Client: The target is a putative enzyme related to lactoylglutathione lyase, from Pseudomonadota.

Its sequence is: MSNHNKNGAVVFVKYLERCVAFYRHTMALAVTHEEAGLVVLESDTMQLVMHAIPPSIAGTFEITDPPQPREDASVKLFFYVDDFAAARSTAAEYGGRVQAADKEWAWRGFRACDGVDPEGNVVQIRRIEY

The starting design is a 66-residue minibinder: QTLREQLSGLSAAEIDKAFLANVKDYKAQVAARPDKAAELKREFKRKRMVYIFKSVSAELYERRNQ

Folding the sequences together gives this model.
């Protein structure tokens, strides 16, 4: 971890390329490292390590289309984005979803809206509320 | 002995093989007790996450120490 001492998360996914595309484009993250079965995405403030589920394990289950939300998880990642309408459009393009504007809420100087990635992991987009 | 303890020290390949055996056991359990299928599925999914975590950790350790 040379000059990338950022806090972050590791997410295990079945379809690595698809999920990387979702987070890269929907959350405006940059790919900063790639190796077999592992991609690191970064913004100025965080890093997201995406790791493929081992193929023999991944082969024993399917991801539905649309994905079933994994609402029983105890962790929800959030990402600041500049434009909620653009994020909604790119999320849909890359196999996920951000909820409609009537599900937005504001708290502590930001606006937020929940969504799901292409595998049903629950995520949240935020922006500073001016 | 917990699943995490059973998997300690195994290679990634051994952990993946153990998971596939667990799939067979799960299917047999559901066949024997279809009235418990929902409970068995929840427990199977919980165990699957342990296998994923341990297999990935073992694989990365092996890769970093080659």
């Amino acid at each position: 971890m040379s000059n990338h001492n950022k806090n972050g998360a590791v997410v295990f996914v079945k379809y690595l390329e698809r999920c990387v595309a979702f987070y890269r484009h929907t959350m405006a993250l940059a790919v900063t490292h790639e190796e077999a079965g592992l991609v690191v995405l970064e913004s100025d403030t965080m890093q997201l390590v995406m790791h493929a589920i081992p193929p023999s394990i991944a082969g024993t289950f399917e991801i539905t289309d649309p994905p079933q939300p994994r609402e029983d998880a105890s962790v929800k990642l959030f990402f600041y984005v500049d434009d909620f309408a653009a994020a909604r459009s790119t999320a849909a393009e890359y196999g996920g979803r951000v909820q409609a504007a009537d599900k937005e809420w504001a708290w502590r100087g930001f606006r937020a809206c929940d969504g799901v990635d292409p595998e049903g992991n629950v995520v949240q987009i935020r922006r500073i509320e001016y | 002995q917990t699943l995490r303890e059973q998997l300690s020290g195994l290679s990634a390949a051994e952990i993946d093989k153990a998971f596939l055996a667990n799939v067979k056991d799960y299917k047999a359990q559901v066949a024997a007790r279809p009235d418990k299928a929902a409970e068995l599925k929840r427990e199977f999914k919980r165990k699957r996450m342990v296998y994923i975590f341990k297999s990935v950790s073992a694989e990365l350790y092996e890769r970093r120490n080659q």

What does the site look like?

Consultant: It spans target strands bearing F12, E35 and H51, a helix bearing S56, I57 and T60, and neighbouring loops. The binder meets it mainly through helix 3, with help from helix 2. All structures and effects on binding here come from computation, not experiment.

Client: Is the binder's R63V variant expected to keep, gain or lose binding?

Consultant: It is expected to lose binding. Binder R63, late in helix 3, lies against target E35, forms a salt bridge with it and hydrogen-bonds to the backbone of target A36. Valine lacks the reach and charge for this, and the candidate has no reliable pose.

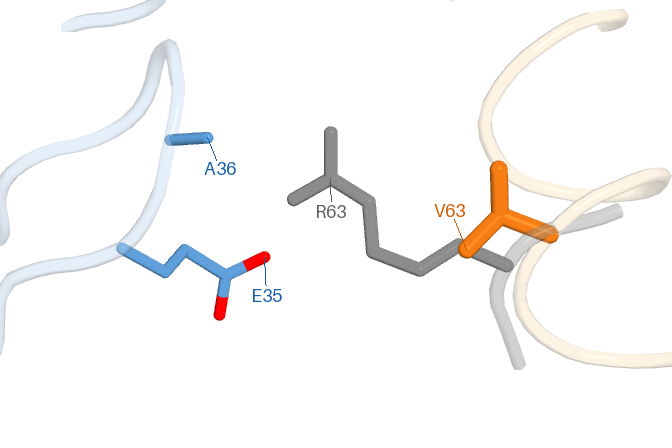
R63V beside target E35 and A36, with the old side chain gray, the new one orange and target residues blue. Only one of the repeated predictions is pictured each time, with dashes for its possible hydrogen bonds; the discussion ignores those that don't recur across predictions.

Client: Is R63L/R64T worse at binding than the incumbent, our best design so far?

Consultant: Yes, it is predicted to be worse. Both arginines pair with target E35, and neither leucine nor threonine can complement that acid's charge. The binder's placement becomes uncertain.

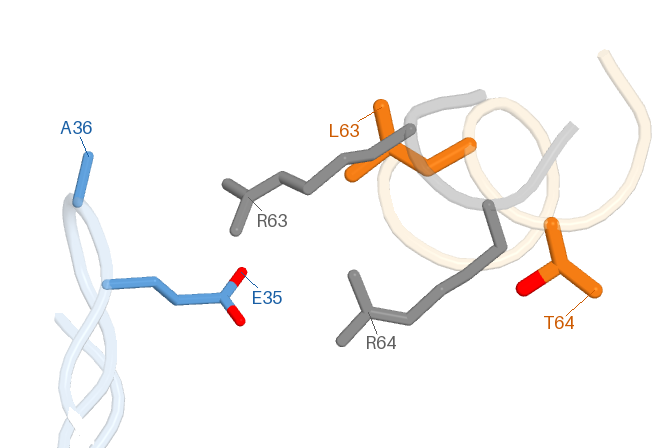
R63L/R64T beside target E35 and A36.

Client: Does D16M/R63Y weaken or strengthen the binder's grip?

Consultant: It greatly weakens the predicted grip. Binder D16, in helix 2, only grazes target P54, S56 and I57, while tyrosine at 63 removes a charge facing target E35. No dependable pose emerges, and the edits' effects cannot be separated.

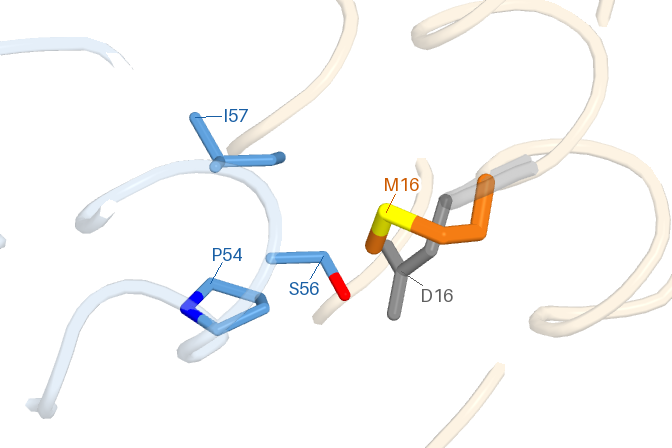
D16M beside target P54, S56 and I57.

Client: Does R63W/R64P make the binder less effective?

Consultant: Yes, less effective in the prediction, with no settled pose. The salt bridges to target E35 are again sacrificed, and proline may also disturb the end of helix 3.

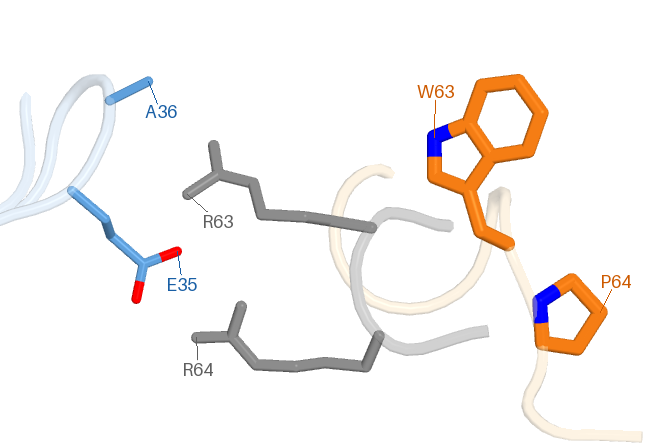
R63W/R64P laid onto the earlier design's pose, beside target E35 and A36.

Client: Might L20H/R63D make this a weaker binder?

Consultant: Yes, a weaker one as modelled. Binder L20, in helix 2, only skims target S56 and T60. Aspartate at 63 could repel target E35, though the new complex is too uncertain to show this.

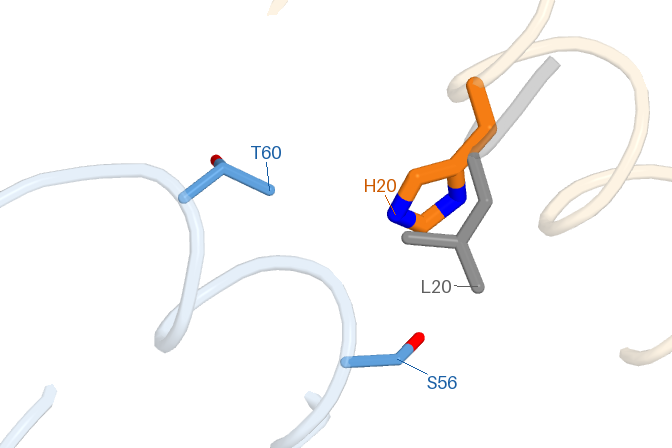
L20H beside target S56 and T60.

Client: Where does L20I/L60F land relative to the incumbent?

Consultant: Below it in predicted binding. Isoleucine keeps the faint contact with target S56 and T60. In helix 3, binder L60 rests on target H51, whereas phenylalanine finds no stable partner. That loss may outweigh a new hydrogen bond from binder D16 to target S56.

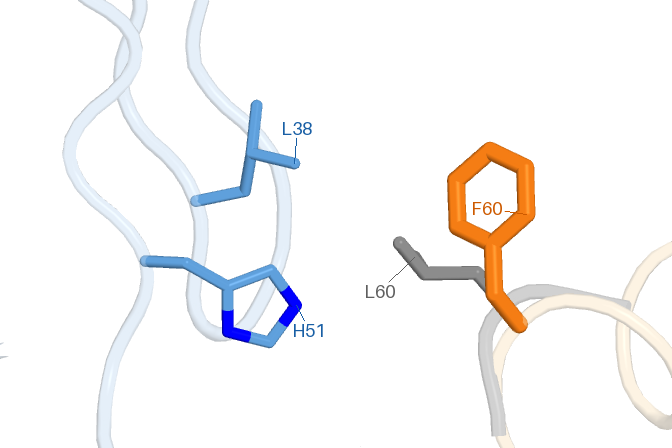
L60F beside target L38 and H51.

Client: Should D16E/L20A/I52R keep, gain or lose binding?

Consultant: It is expected to lose a great deal, and cannot be placed reliably. Binder D16 and L20 are peripheral, but I52, in helix 3, nestles among target F12, I53 and I57. Putting a charge into that hydrophobic patch is the likeliest cause, although it is not tested alone.

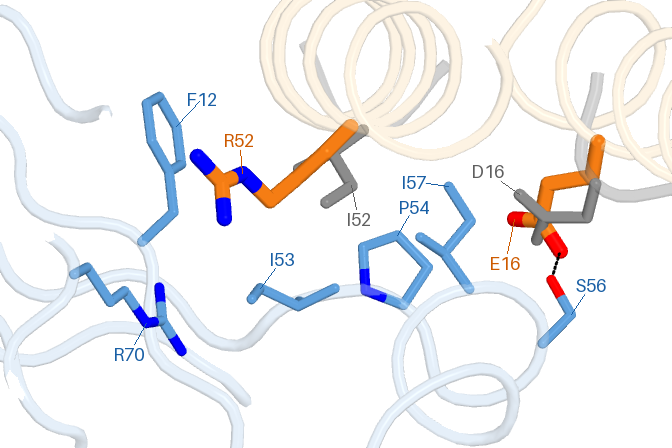
I52R and D16E beside target F12, I53, P54, S56, I57 and R70.

Client: Is F19I/R63V worse at binding than the incumbent?

Consultant: Yes, far worse by prediction, with no trustworthy pose. Binder F19, in helix 2, covers target I57 and T60. Since R63V alone costs less, the aromatic ring probably supplies packing that isoleucine cannot.

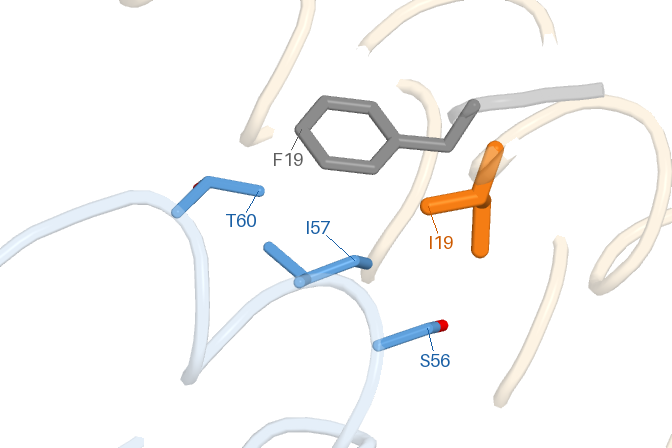
F19I beside target S56, I57 and T60.

Client: Does L20I/S55Y/E59I weaken or strengthen the grip?

Consultant: It strengthens the predicted grip, and this candidate becomes the incumbent. In helix 3, tyrosine at 55 leans on target P54, which serine only brushes, while binder V56 loses that contact. Neither new isoleucine holds the target steadily. Elsewhere, binder D16 hydrogen-bonds to target S56, binder F19 packs against that serine, and binder F44 meets target T60. No edit can take sole credit.

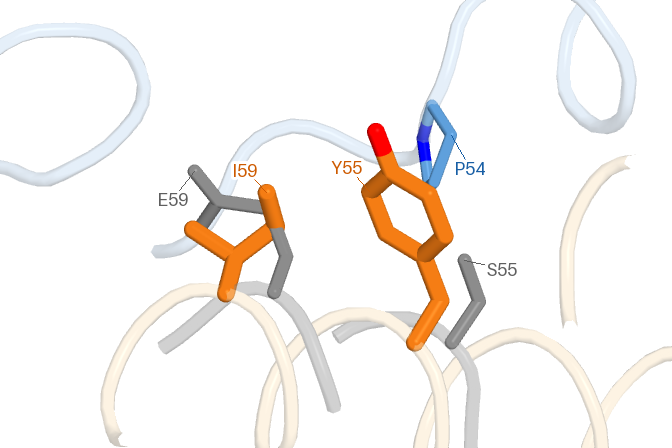
S55Y/E59I beside target P54.

Client: Does Y51A/R64W render that incumbent less effective?

Consultant: Yes, much less effective as computed, and the pose becomes doubtful. Binder Y51, in helix 3, hardly reaches target I57, but its bulk may support neighbouring side chains. Tryptophan at 64 forfeits the salt bridge to target E35. Either change could matter.

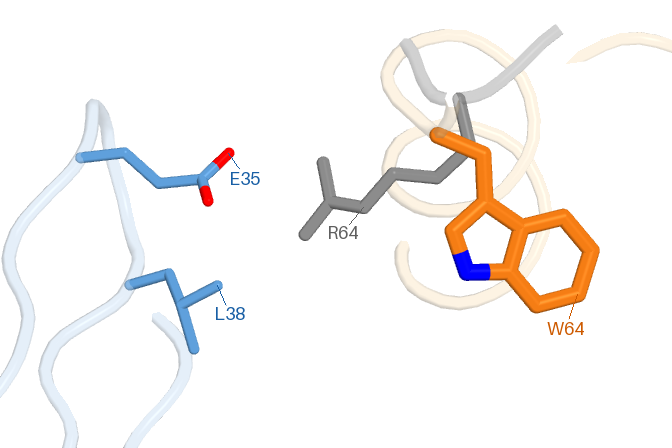
R64W laid onto the earlier design's pose, beside target E35 and L38.

Client: Would R48N make it a weaker binder?

Consultant: Yes, a far weaker one in the prediction. In the incumbent, R48 of helix 3 lies along target I57 and F61 and hydrogen-bonds to the side chain and backbone of target T60. Asparagine is polar but probably too short for this, and no convincing pose remains.

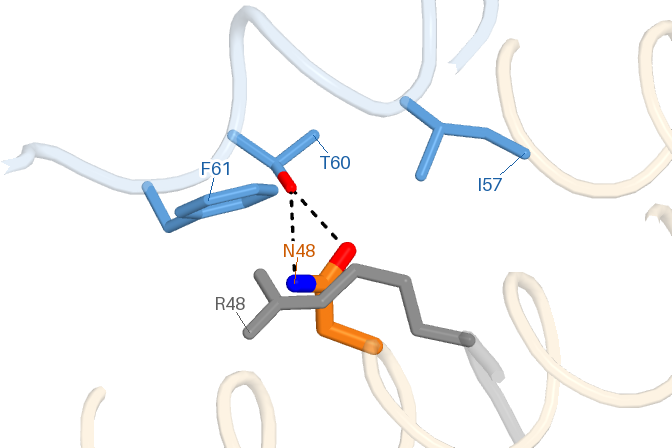
R48N beside target I57, T60 and F61.

Client: Where does I20K/Y55S land relative to the incumbent?

Consultant: Above it in predicted binding, so both edits carry forward alongside E59I. Lysine at 20 just reaches target S56, and the restored serine at 55 only brushes target P54 and I57. Binder V56 regains target P54, while binder L60 loses its packing against target H51. These contacts do not clearly explain the gain, but the tyrosine appears dispensable.

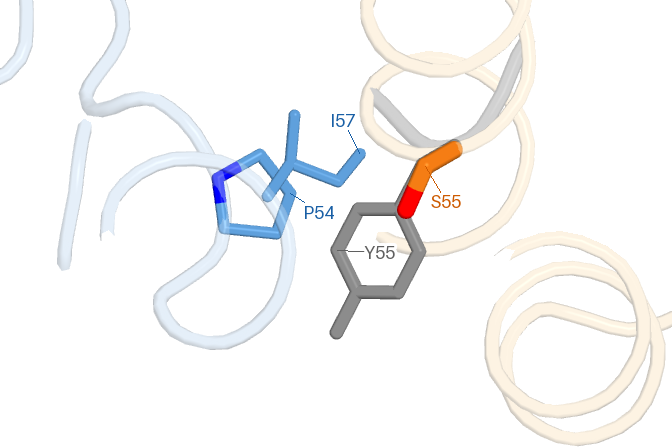
Y55S beside target P54 and I57.

Client: Is R48F/R63H likely to keep, gain or lose binding?

Consultant: A large loss is predicted, with the placement unresolved. Phenylalanine cannot make the hydrogen bonds from binder R48 to target T60. Histidine, shorter than arginine and mostly neutral, is presumably a poorer partner for target E35.

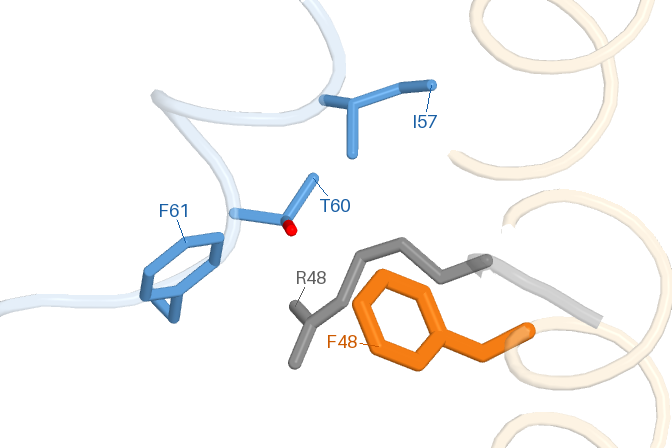
R48F beside target I57, T60 and F61.

Client: Is R63A worse at binding than the incumbent?

Consultant: Yes, it is computed to be far worse. Alanine keeps none of the arginine's contacts with target E35 and A36. Binder I59 now settles against target P54, but that apparently cannot compensate.

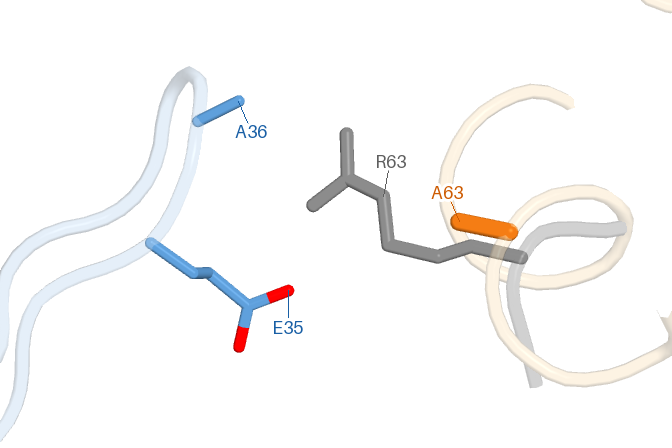
R63A beside target E35 and A36.

Client: Does F53Y weaken or strengthen the grip?

Consultant: Neither: the predicted grip is essentially unchanged, so the incumbent stays. Binder F53, in helix 3, sits against target F12, and tyrosine makes only glancing contact. Loosening this ring contact seems to cost little.

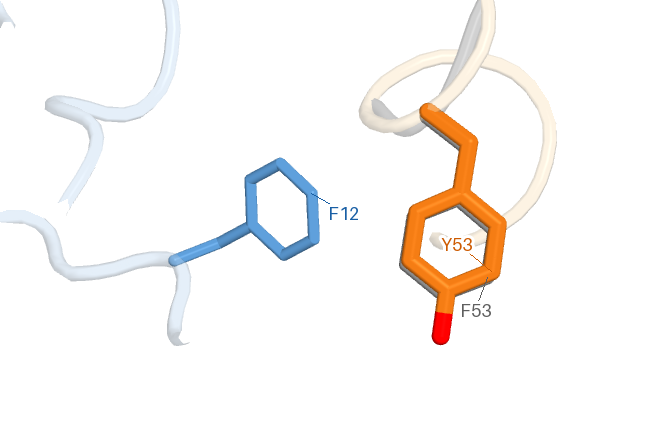
F53Y beside target F12.

Client: Does F53H make the binder less effective?

Consultant: No, more effective as modelled, and it becomes the incumbent. Histidine keeps the packing against target F12, and binder L60 returns to target H51. The smaller ring may let helix 3 seat better than phenylalanine or tyrosine does.

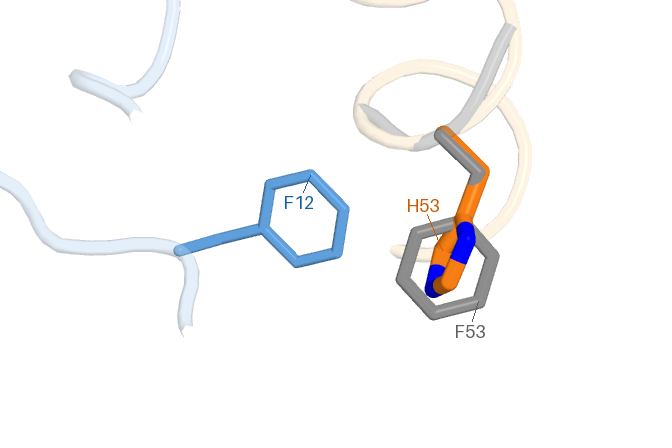
F53H beside target F12.

Client: Might F44S/Y51F make this a weaker binder?

Consultant: Yes, much weaker by prediction. Serine at 44, in helix 3, loses the ring's contact with target T60, and binder R48 loses its hydrogen bonds to that threonine. Position 51 still only grazes target I57. This points toward F44S, without isolating it.

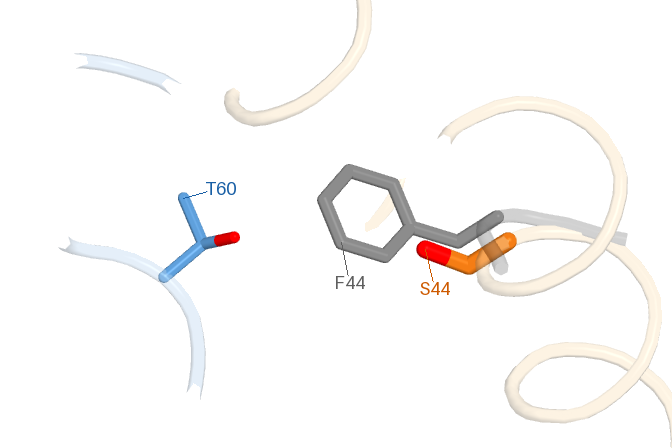
F44S beside target T60.

Client: Where does R4F/R64H land against the incumbent?

Consultant: Below it in computed binding. Position 4, in helix 1, has no lasting target contact either way. Histidine at 64 replaces the salt bridge to target E35 with a hydrogen bond. Binder L60 and R63 gain packing against target L38 and A36 respectively, perhaps too little to offset the lost charge.

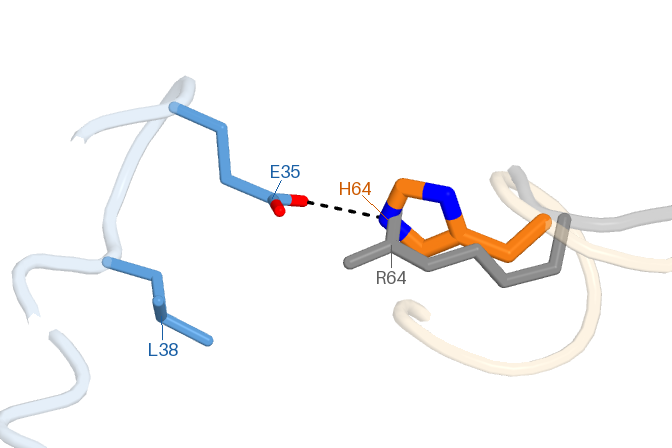
R64H beside target E35 and L38.

Client: Is Y51F/V56M expected to keep, gain or lose binding?

Consultant: It is expected to lose binding. Binder V56, in helix 3, fits against target F12, H51 and P54, and methionine lets go of the proline. Position 51 keeps its light touch on target I57. Compact valine may fit better, though the missing tyrosine hydroxyl could also contribute.

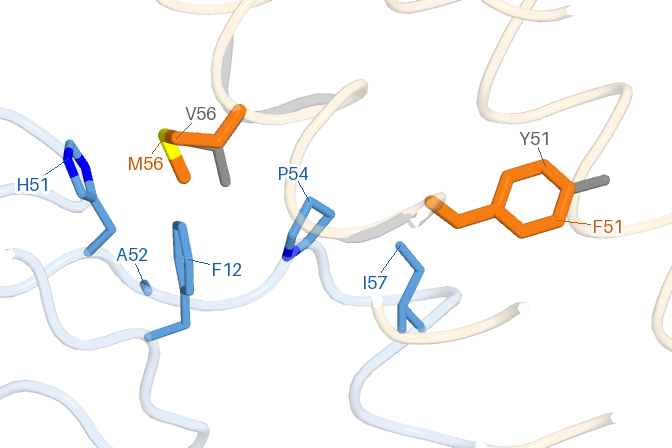
Y51F/V56M beside target F12, H51, A52, P54 and I57.

Client: Which design is best overall?

Consultant: The incumbent carrying L20K/F53H/E59I relative to the start, which it far surpasses in predicted binding. Its interface is modelled with confidence.

Its sequence is: QTLREQLSGLSAAEIDKAFKANVKDYKAQVAARPDKAAELKREFKRKRMVYIHKSVSAILYERRNQ

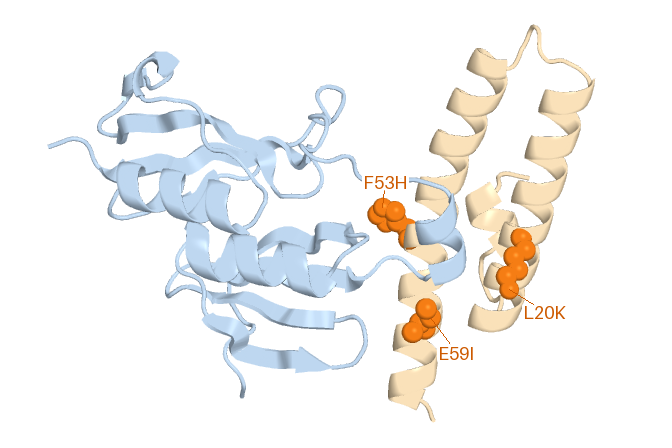
The whole final complex, with the target pale blue, the binder pale orange and the side chains that differ from the start as orange spheres.

Client: What does this target want from a binder?

Consultant: The predictions favor a hydrophobic centre flanked by arginines. In the centre, binder I52 covers target F12, I53 and I57, while compact V56 and aliphatic I59 and L60 line the surface around target H51 and P54. At binder position 53, histidine does best among the rings tried against target F12.

On one flank, binder R48 combines packing with hydrogen bonds to target T60, beside aromatic binder F19 and F44, while binder D16 hydrogen-bonds to target S56. On the other, binder R63 and R64 offer long, positive side chains to target E35. Single edits support R48 and R63 directly, whereas the case for most other positions rests on combined edits.

The predictions argue against replacing those arginines, putting charge at binder position 52, removing the rings at 19 or 44, or enlarging 56 or 60.